Student: A tryptophan sits in a helix at this site on the Acinetobacter excinuclease ATPase subunit, with lysines and an arginine nearby. What does a nanobody need in order to fit there?

The target is: MSIKQLFLATVLTAGFAASVQAADTVHNLDFKAAVDRAVADGTLDGTVKFYLKGTKSGGKVLEQDIVTNQKTNGFGKSAEKSCDWVLRSALIQLDKAAKARGANAVTNIVSYFKKNESQNSTTYQCYKGMAVASVALKGDIVKF

The starting nanobody is: EVQLVESGGGLVQAGGSLRLSCVASGITLGDGNQAWYRQPPGNERDWVATIIAVLTDYADSVKGRFTVSRDNAKNTLYLQMNSLEPEDTATYYCWDQNSDIWGQGTLVTVSS

The predicted pose of the binder on its target:
Amino acid sequence: MSIKQLFLATVLTAGFAASVQAADTVHNLDFKAAVDRAVADGTLDGTVKFYLKGTKSGGKVLEQDIVTNQKTNGFGKSAEKSCDWVLRSALIQLDKAAKARGANAVTNIVSYFKKNESQNSTTYQCYKGMAVASVALKGDIVKF
Amino acid sequence: EVQLVESGGGLVQAGGSLRLSCVASGITLGDGNQAWYRQPPGNERDWVATIIAVLTDYADSVKGRFTVSRDNAKNTLYLQMNSLEPEDTATYYCWDQNSDIWGQGTLVTVSS
């Protein structure tokens, strides 16, 4: 039995460890509905408007490509619940950034997980694992 | 300098209560995303509670016994712990998600 056969067994074990990270699922969830819920329950005061890329043009761009990366506990929760919570955290940060600059909108919003843009005009991406739910957004701070 | 400083830990008998405080300096907690974690002796750090704006959430093991709150005038996060059990024995840490800063921890020991 050669040392090369032992090396092949080790490679299979390493491949098994990589599959744990691939256990996360991608969820494409309604963005407008989530923003509306956050305003309705008082998480957001509604003075900053949020627009996915391709749904709002114009305004004075005060800062481009603001990124927020948020996470929350996902253990024992549905993707819908945990993703809704982590999106609220991301929206709070964009709201704060817009207000700090005297702006009233965040436009050109894309999902930005691991620096990869994912554009959709109705949904955002949430990655849900057993322990963590996460959302990454990128957008522009705009005043209309 | 940005710091989170926990206090209020100590030795308490089962069934007792403690209130932990986490005072922030160099950052404003505001309506942000903060959490409490705990690390039992010889174990991994476990999530306890989260506060985001007005919303709160808890680990199943502490629901109904623990309450997270925030006083923005004092820039302080709180964890009220009631009906303490020996399995609540841990070092408790506060965490601010946006700065990714942890406190140094405060030890809670619950004796039977």

Tutor: We can follow substitutions in the binder, comparing each design with the template, meaning the best design so far. Every structure and every effect on binding here is a model's prediction, and nothing has been measured. Numbering runs sequentially along each chain, without an antibody scheme. The starting nanobody has no reliable placement on the target.

Student: After I52M, in CDR2, does the binder bind more or less avidly?

Tutor: Less avidly, the prediction says. Methionine replaces a branched hydrophobic side chain with a more flexible one, but neither version docks convincingly, so no contact explains the drop.

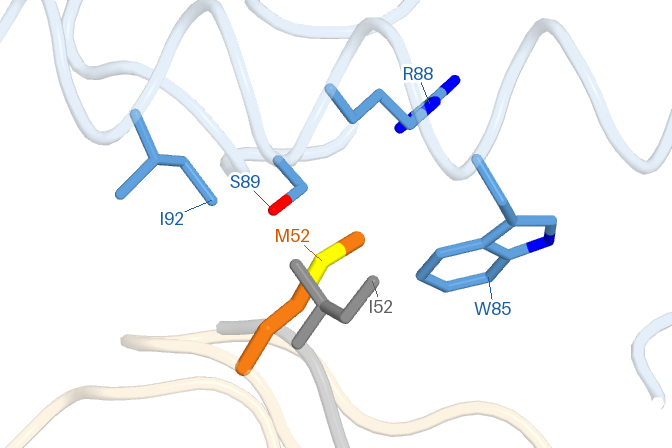
I52M near target W85, R88, S89 and I92, with the old side chain in gray, the new one in orange and target residues in blue. Throughout, dashed lines are the polar contacts of just the one model drawn; the text counts only contacts that most of the models share.

Student: What happens to binding in the A53P variant?

Tutor: It is predicted to go down. Proline restricts the backbone and removes an amide hydrogen, which may not suit this part of CDR2. With both poses uncertain, that is only a guess.

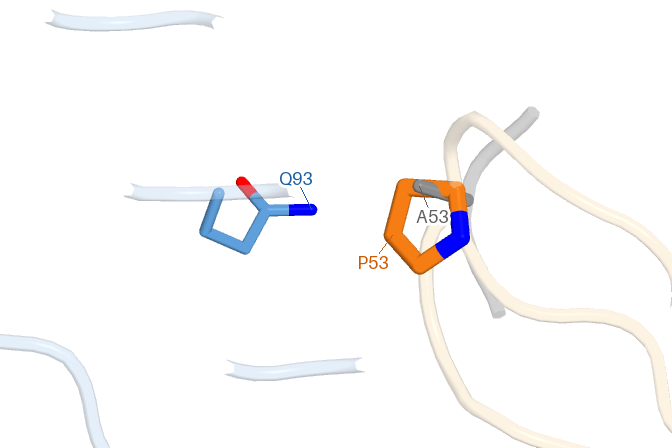
A53P near target Q93, with the old binder laid onto the new pose.

Student: Does D57H compromise recognition of the target?

Tutor: Yes, in the model it does. CDR2 gives up a negative charge for a mostly neutral ring, which could matter at a site rich in lysine. Again, there is no trustworthy pose to check this against.

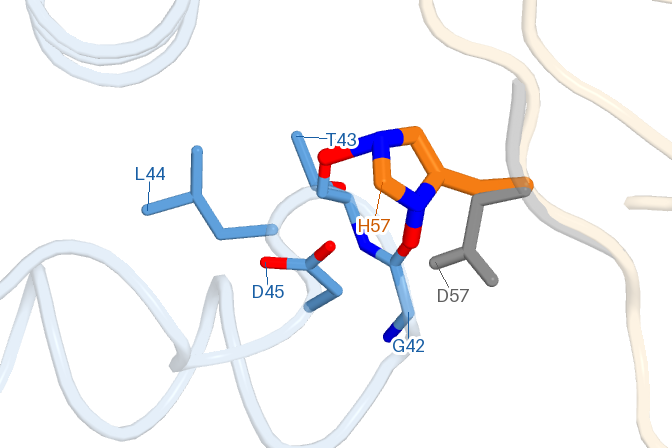
D57H near target G42, T43, L44 and D45, with the old binder laid onto the new pose.

Student: Is the V54P variant worse at binding than the template?

Tutor: No, it is predicted to be about equivalent. This CDR2 proline brings no evident cost or benefit, and the placement remains unresolved. The starting sequence is still the template.

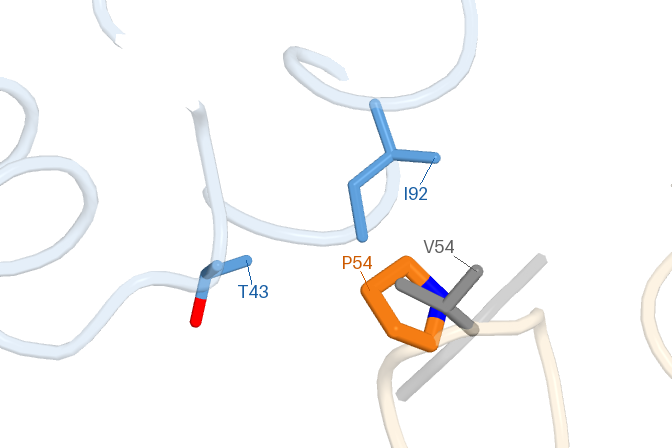
V54P near target T43 and I92, with the old binder laid onto the new pose.

Student: Does D31N, in CDR1, make binding more or less avid?

Tutor: More avid, according to the model, and a credible pose now appears. The binder's N31 rests against I92, on a target helix. Asparagine is close to aspartate in shape but uncharged, so it plausibly costs less to bring next to a hydrophobic side chain. D31N is carried forward in the template.

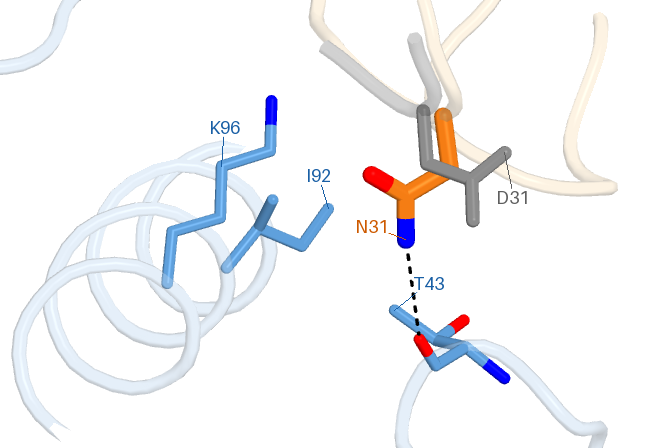
D31N with target T43, I92 and K96.

Student: What becomes of binding with N33Q, also in CDR1?

Tutor: The prediction rises sharply. The binder's N33 hydrogen-bonds to the backbone of target K71 and to S89, and packs against S89. Q33 keeps those hydrogen bonds, adds one to target T72 and now packs against T72. The extra methylene seems to help the amide span the gap between the target's strand and helix.

Elsewhere, binder W47 settles against target K77, binder L55 meets target D41, and binder D100 forms a salt bridge with target K71, although binder N98 loses its hydrogen bond to target Q93. The template now carries D31N+N33Q.

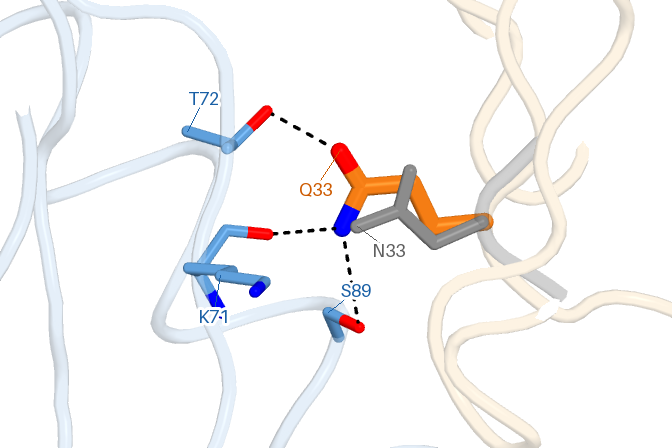
N33Q with target K71, T72 and S89.

Student: Does recognition suffer with L55V?

Tutor: Yes, predicted recognition suffers badly. In the template, this CDR2 leucine lies against the target's tryptophan, W85, and also against D41 and R88. With valine, the binder has no dependable pose. Valine is hydrophobic too, but it is shorter and branches next to the backbone, so it probably cannot cover the same surface.

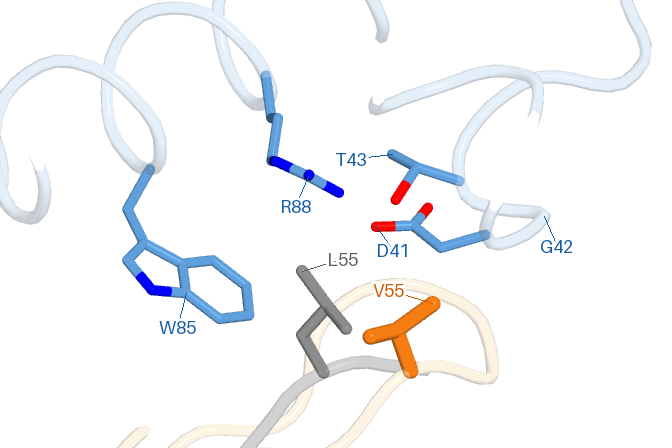
L55V with target D41, G42, T43, W85 and R88.

Student: Is Q33E a worse binder than the template?

Tutor: Yes, far worse in the model. The binder's Q33 links the target's K71 backbone, T72 and S89, whereas E33 leaves no convincing complex. Glutamate has the same reach, but it cannot donate a hydrogen bond, as a backbone carbonyl would require, and its charge is costly to bury. Either could account for the loss.

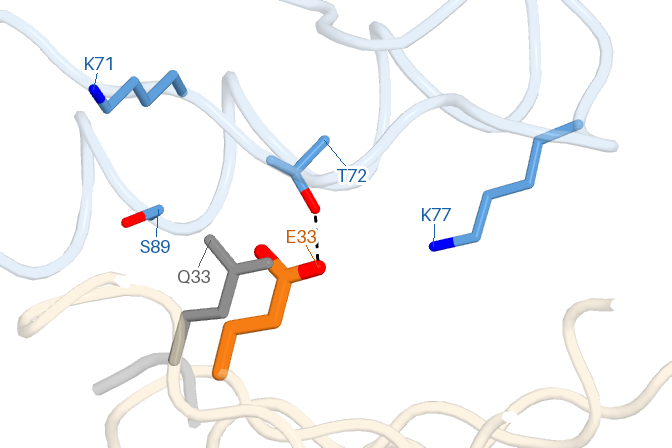
Q33E with target K71, T72, K77 and S89.

Student: After D100P, in CDR3, is binding more or less avid?

Tutor: Less avid, the model suggests. The aspartate's salt bridge with target K71 goes, and proline makes no lasting contact in its place. Binder Q97 also loses its hydrogen bonds to the backbone of target N69 and K71, and binder N98 stops packing on target Q93.

Other hydrogen bonds form: from binder N31 to the backbone of target T43, from Q97 to the backbone of target S89, and from N98 to Q93. They apparently do not make up for the lost charge pair and the contacts along the strand.

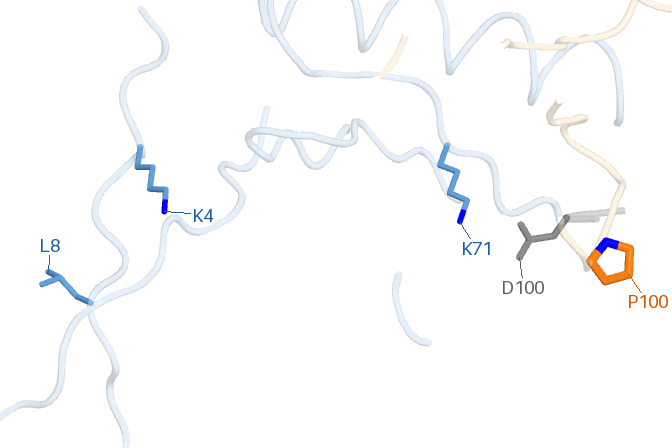
D100P with target K4, L8 and K71.

Student: Where does binding go in the I52W variant?

Tutor: Steeply down, by prediction. The binder's I52 packs against target W85, and with tryptophan in its place the complex can no longer be modelled with confidence. The large ring may simply lack room. Methionine also fares worse here, albeit in the starting sequence, so the compact, branched shape of isoleucine may matter more than hydrophobicity alone.

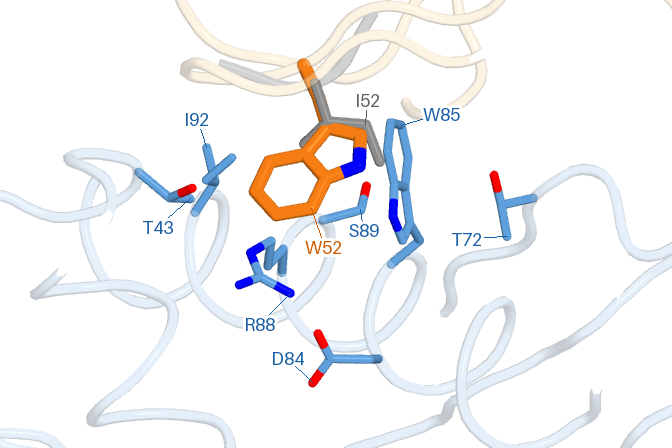
I52W, with the variant laid onto the earlier design's pose, among target T43, T72, D84, W85, R88, S89 and I92.

Student: Does G32K compromise recognition?

Tutor: Yes, severely, as modelled. This CDR1 glycine only grazes target I92 and K96, yet with lysine the binder finds no reliable position. A long, positive side chain could crowd the helix or repel K96, or the loop may need the backbone freedom of glycine. A residue with little contact is not necessarily free to change.

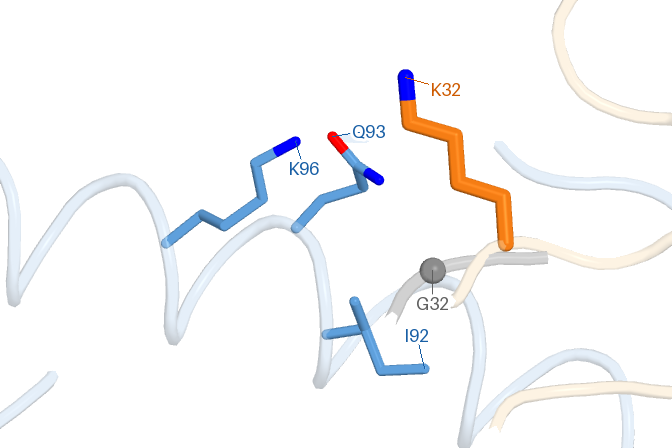
G32K with target I92, Q93 and K96.

Student: Does D57E bind worse than the template?

Tutor: Yes, it is expected to bind much worse. The binder's D57 forms salt bridges with target K77 and K81 while lying against W85. Glutamate keeps the charge, but the pose becomes uncertain. I would infer that the shorter side chain holds its carboxylate where both lysines can reach it. Together with the earlier histidine result, this suggests that both charge and length count.

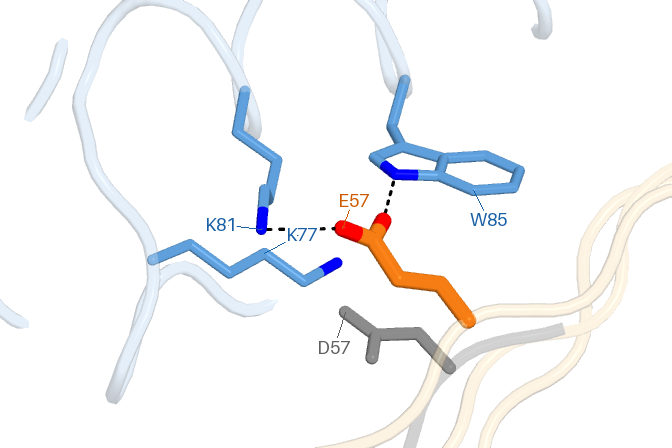
D57E with target K77, K81 and W85.

Student: With L55A, is the target bound more or less avidly?

Tutor: Far less avidly, in the prediction. Leucine's packing against target D41, W85 and R88 gives way to a complex with no settled arrangement. Alanine offers only a methyl group, so, as with valine, the likely problem is too little side chain to fill the space.

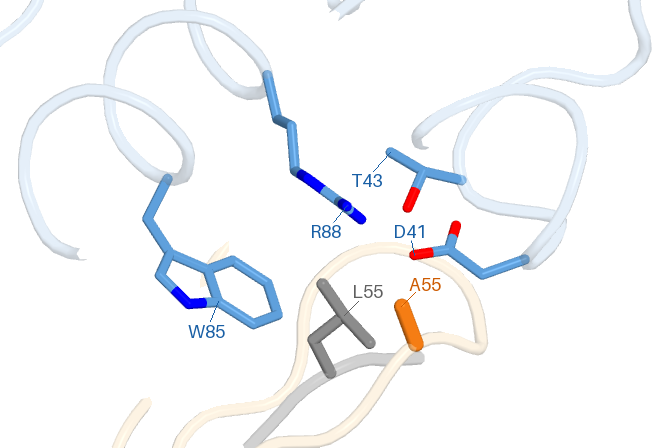
L55A with target D41, T43, W85 and R88.

Student: What happens to binding with N98P, in CDR3?

Tutor: It is predicted to go up. Proline packs against target Q93, just as asparagine does, and binder Q97 loses its hydrogen bond to the backbone of target N69. The contacts therefore don't explain the gain. Proline may stiffen the loop in a useful shape, but that is conjecture. The template becomes D31N+N33Q+N98P.

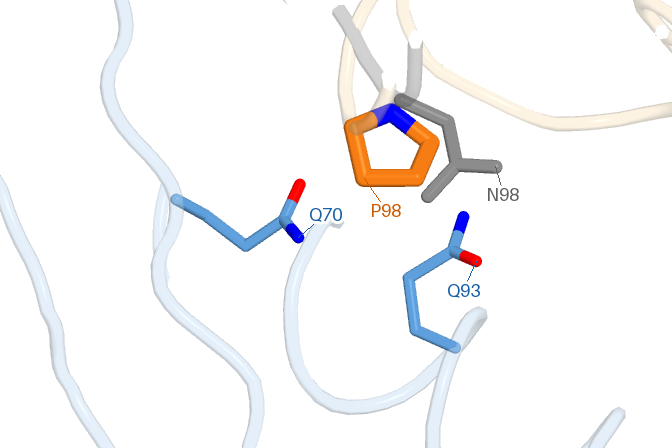
N98P with target Q70 and Q93.

Student: Is recognition compromised by L55D?

Tutor: Yes, the model has it greatly weakened. In this template, binder L55 packs against target W85 and R88. Aspartate still touches W85 and forms a salt bridge with R88, but the whole binder shifts. Its I52 picks up packing against target R88, S89 and I92, while its Q33 loses the hydrogen bond to target S89 and its W47 leaves target K77.

A new salt bridge can thus accompany a poorer interface. Valine, alanine and aspartate all lack leucine's combination of reach and nonpolar bulk, which is probably what this position needs.

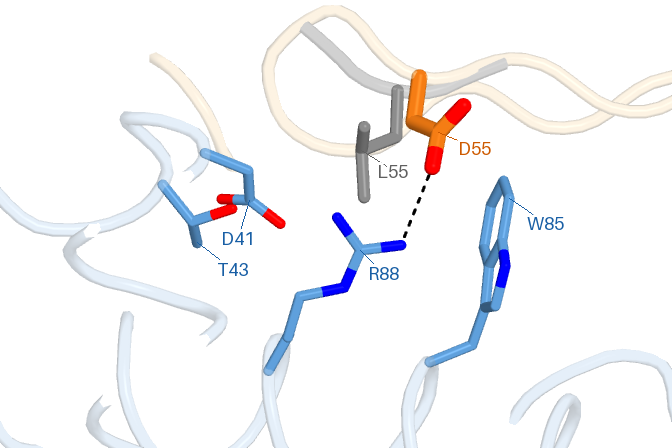
L55D with target D41, T43, W85 and R88.

Student: Which design comes out best overall?

Tutor: D31N+N33Q+N98P, which has a confidently modelled interface and is predicted to bind far better than the starting nanobody.

Its sequence is: EVQLVESGGGLVQAGGSLRLSCVASGITLGNGQQAWYRQPPGNERDWVATIIAVLTDYADSVKGRFTVSRDNAKNTLYLQMNSLEPEDTATYYCWDQPSDIWGQGTLVTVSS

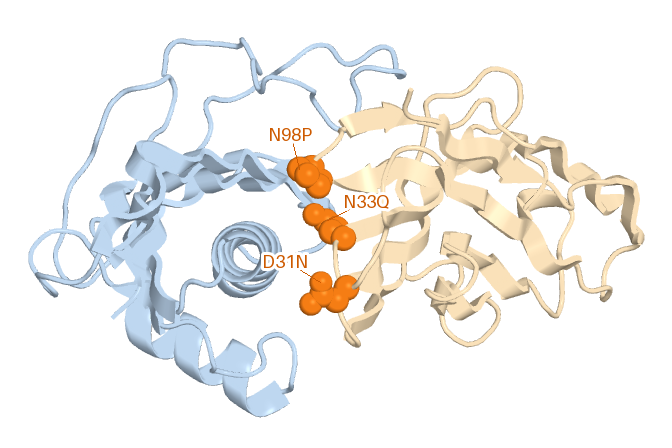
The whole final complex, with the target in pale blue, the binder in pale orange and the side chains that differ from the start as orange spheres.

Student: So what does this target want from a binder?

Tutor: The predictions favor a close fit around target W85, supplied by the binder's T50, I52, L55 and D57. Keep a compact hydrophobic isoleucine at 52, a leucine at 55 that also reaches target R88, and a short acidic side chain at 57 for target K77 and K81.

They also favor glutamine at binder position 33, whose neutral amide joins the target's strand to its helix, and aspartate at 100 to pair with target K71. Uncharged asparagine is preferred at 31, glycine at 32, and proline at 98 beside target Q93. Binder W47 against target N73 and K77, A53 against T43, and W95 against K71 complete the interface, though the two tryptophans, like T50, are never varied.

In the binder, the predictions argue against shortening or charging 55, enlarging 52, lengthening 57, putting lysine at 32 or glutamate at 33, and placing proline at 53 or 100. Although the site is rich in positive charge, acidic side chains appear to help only where their position and length suit a lysine.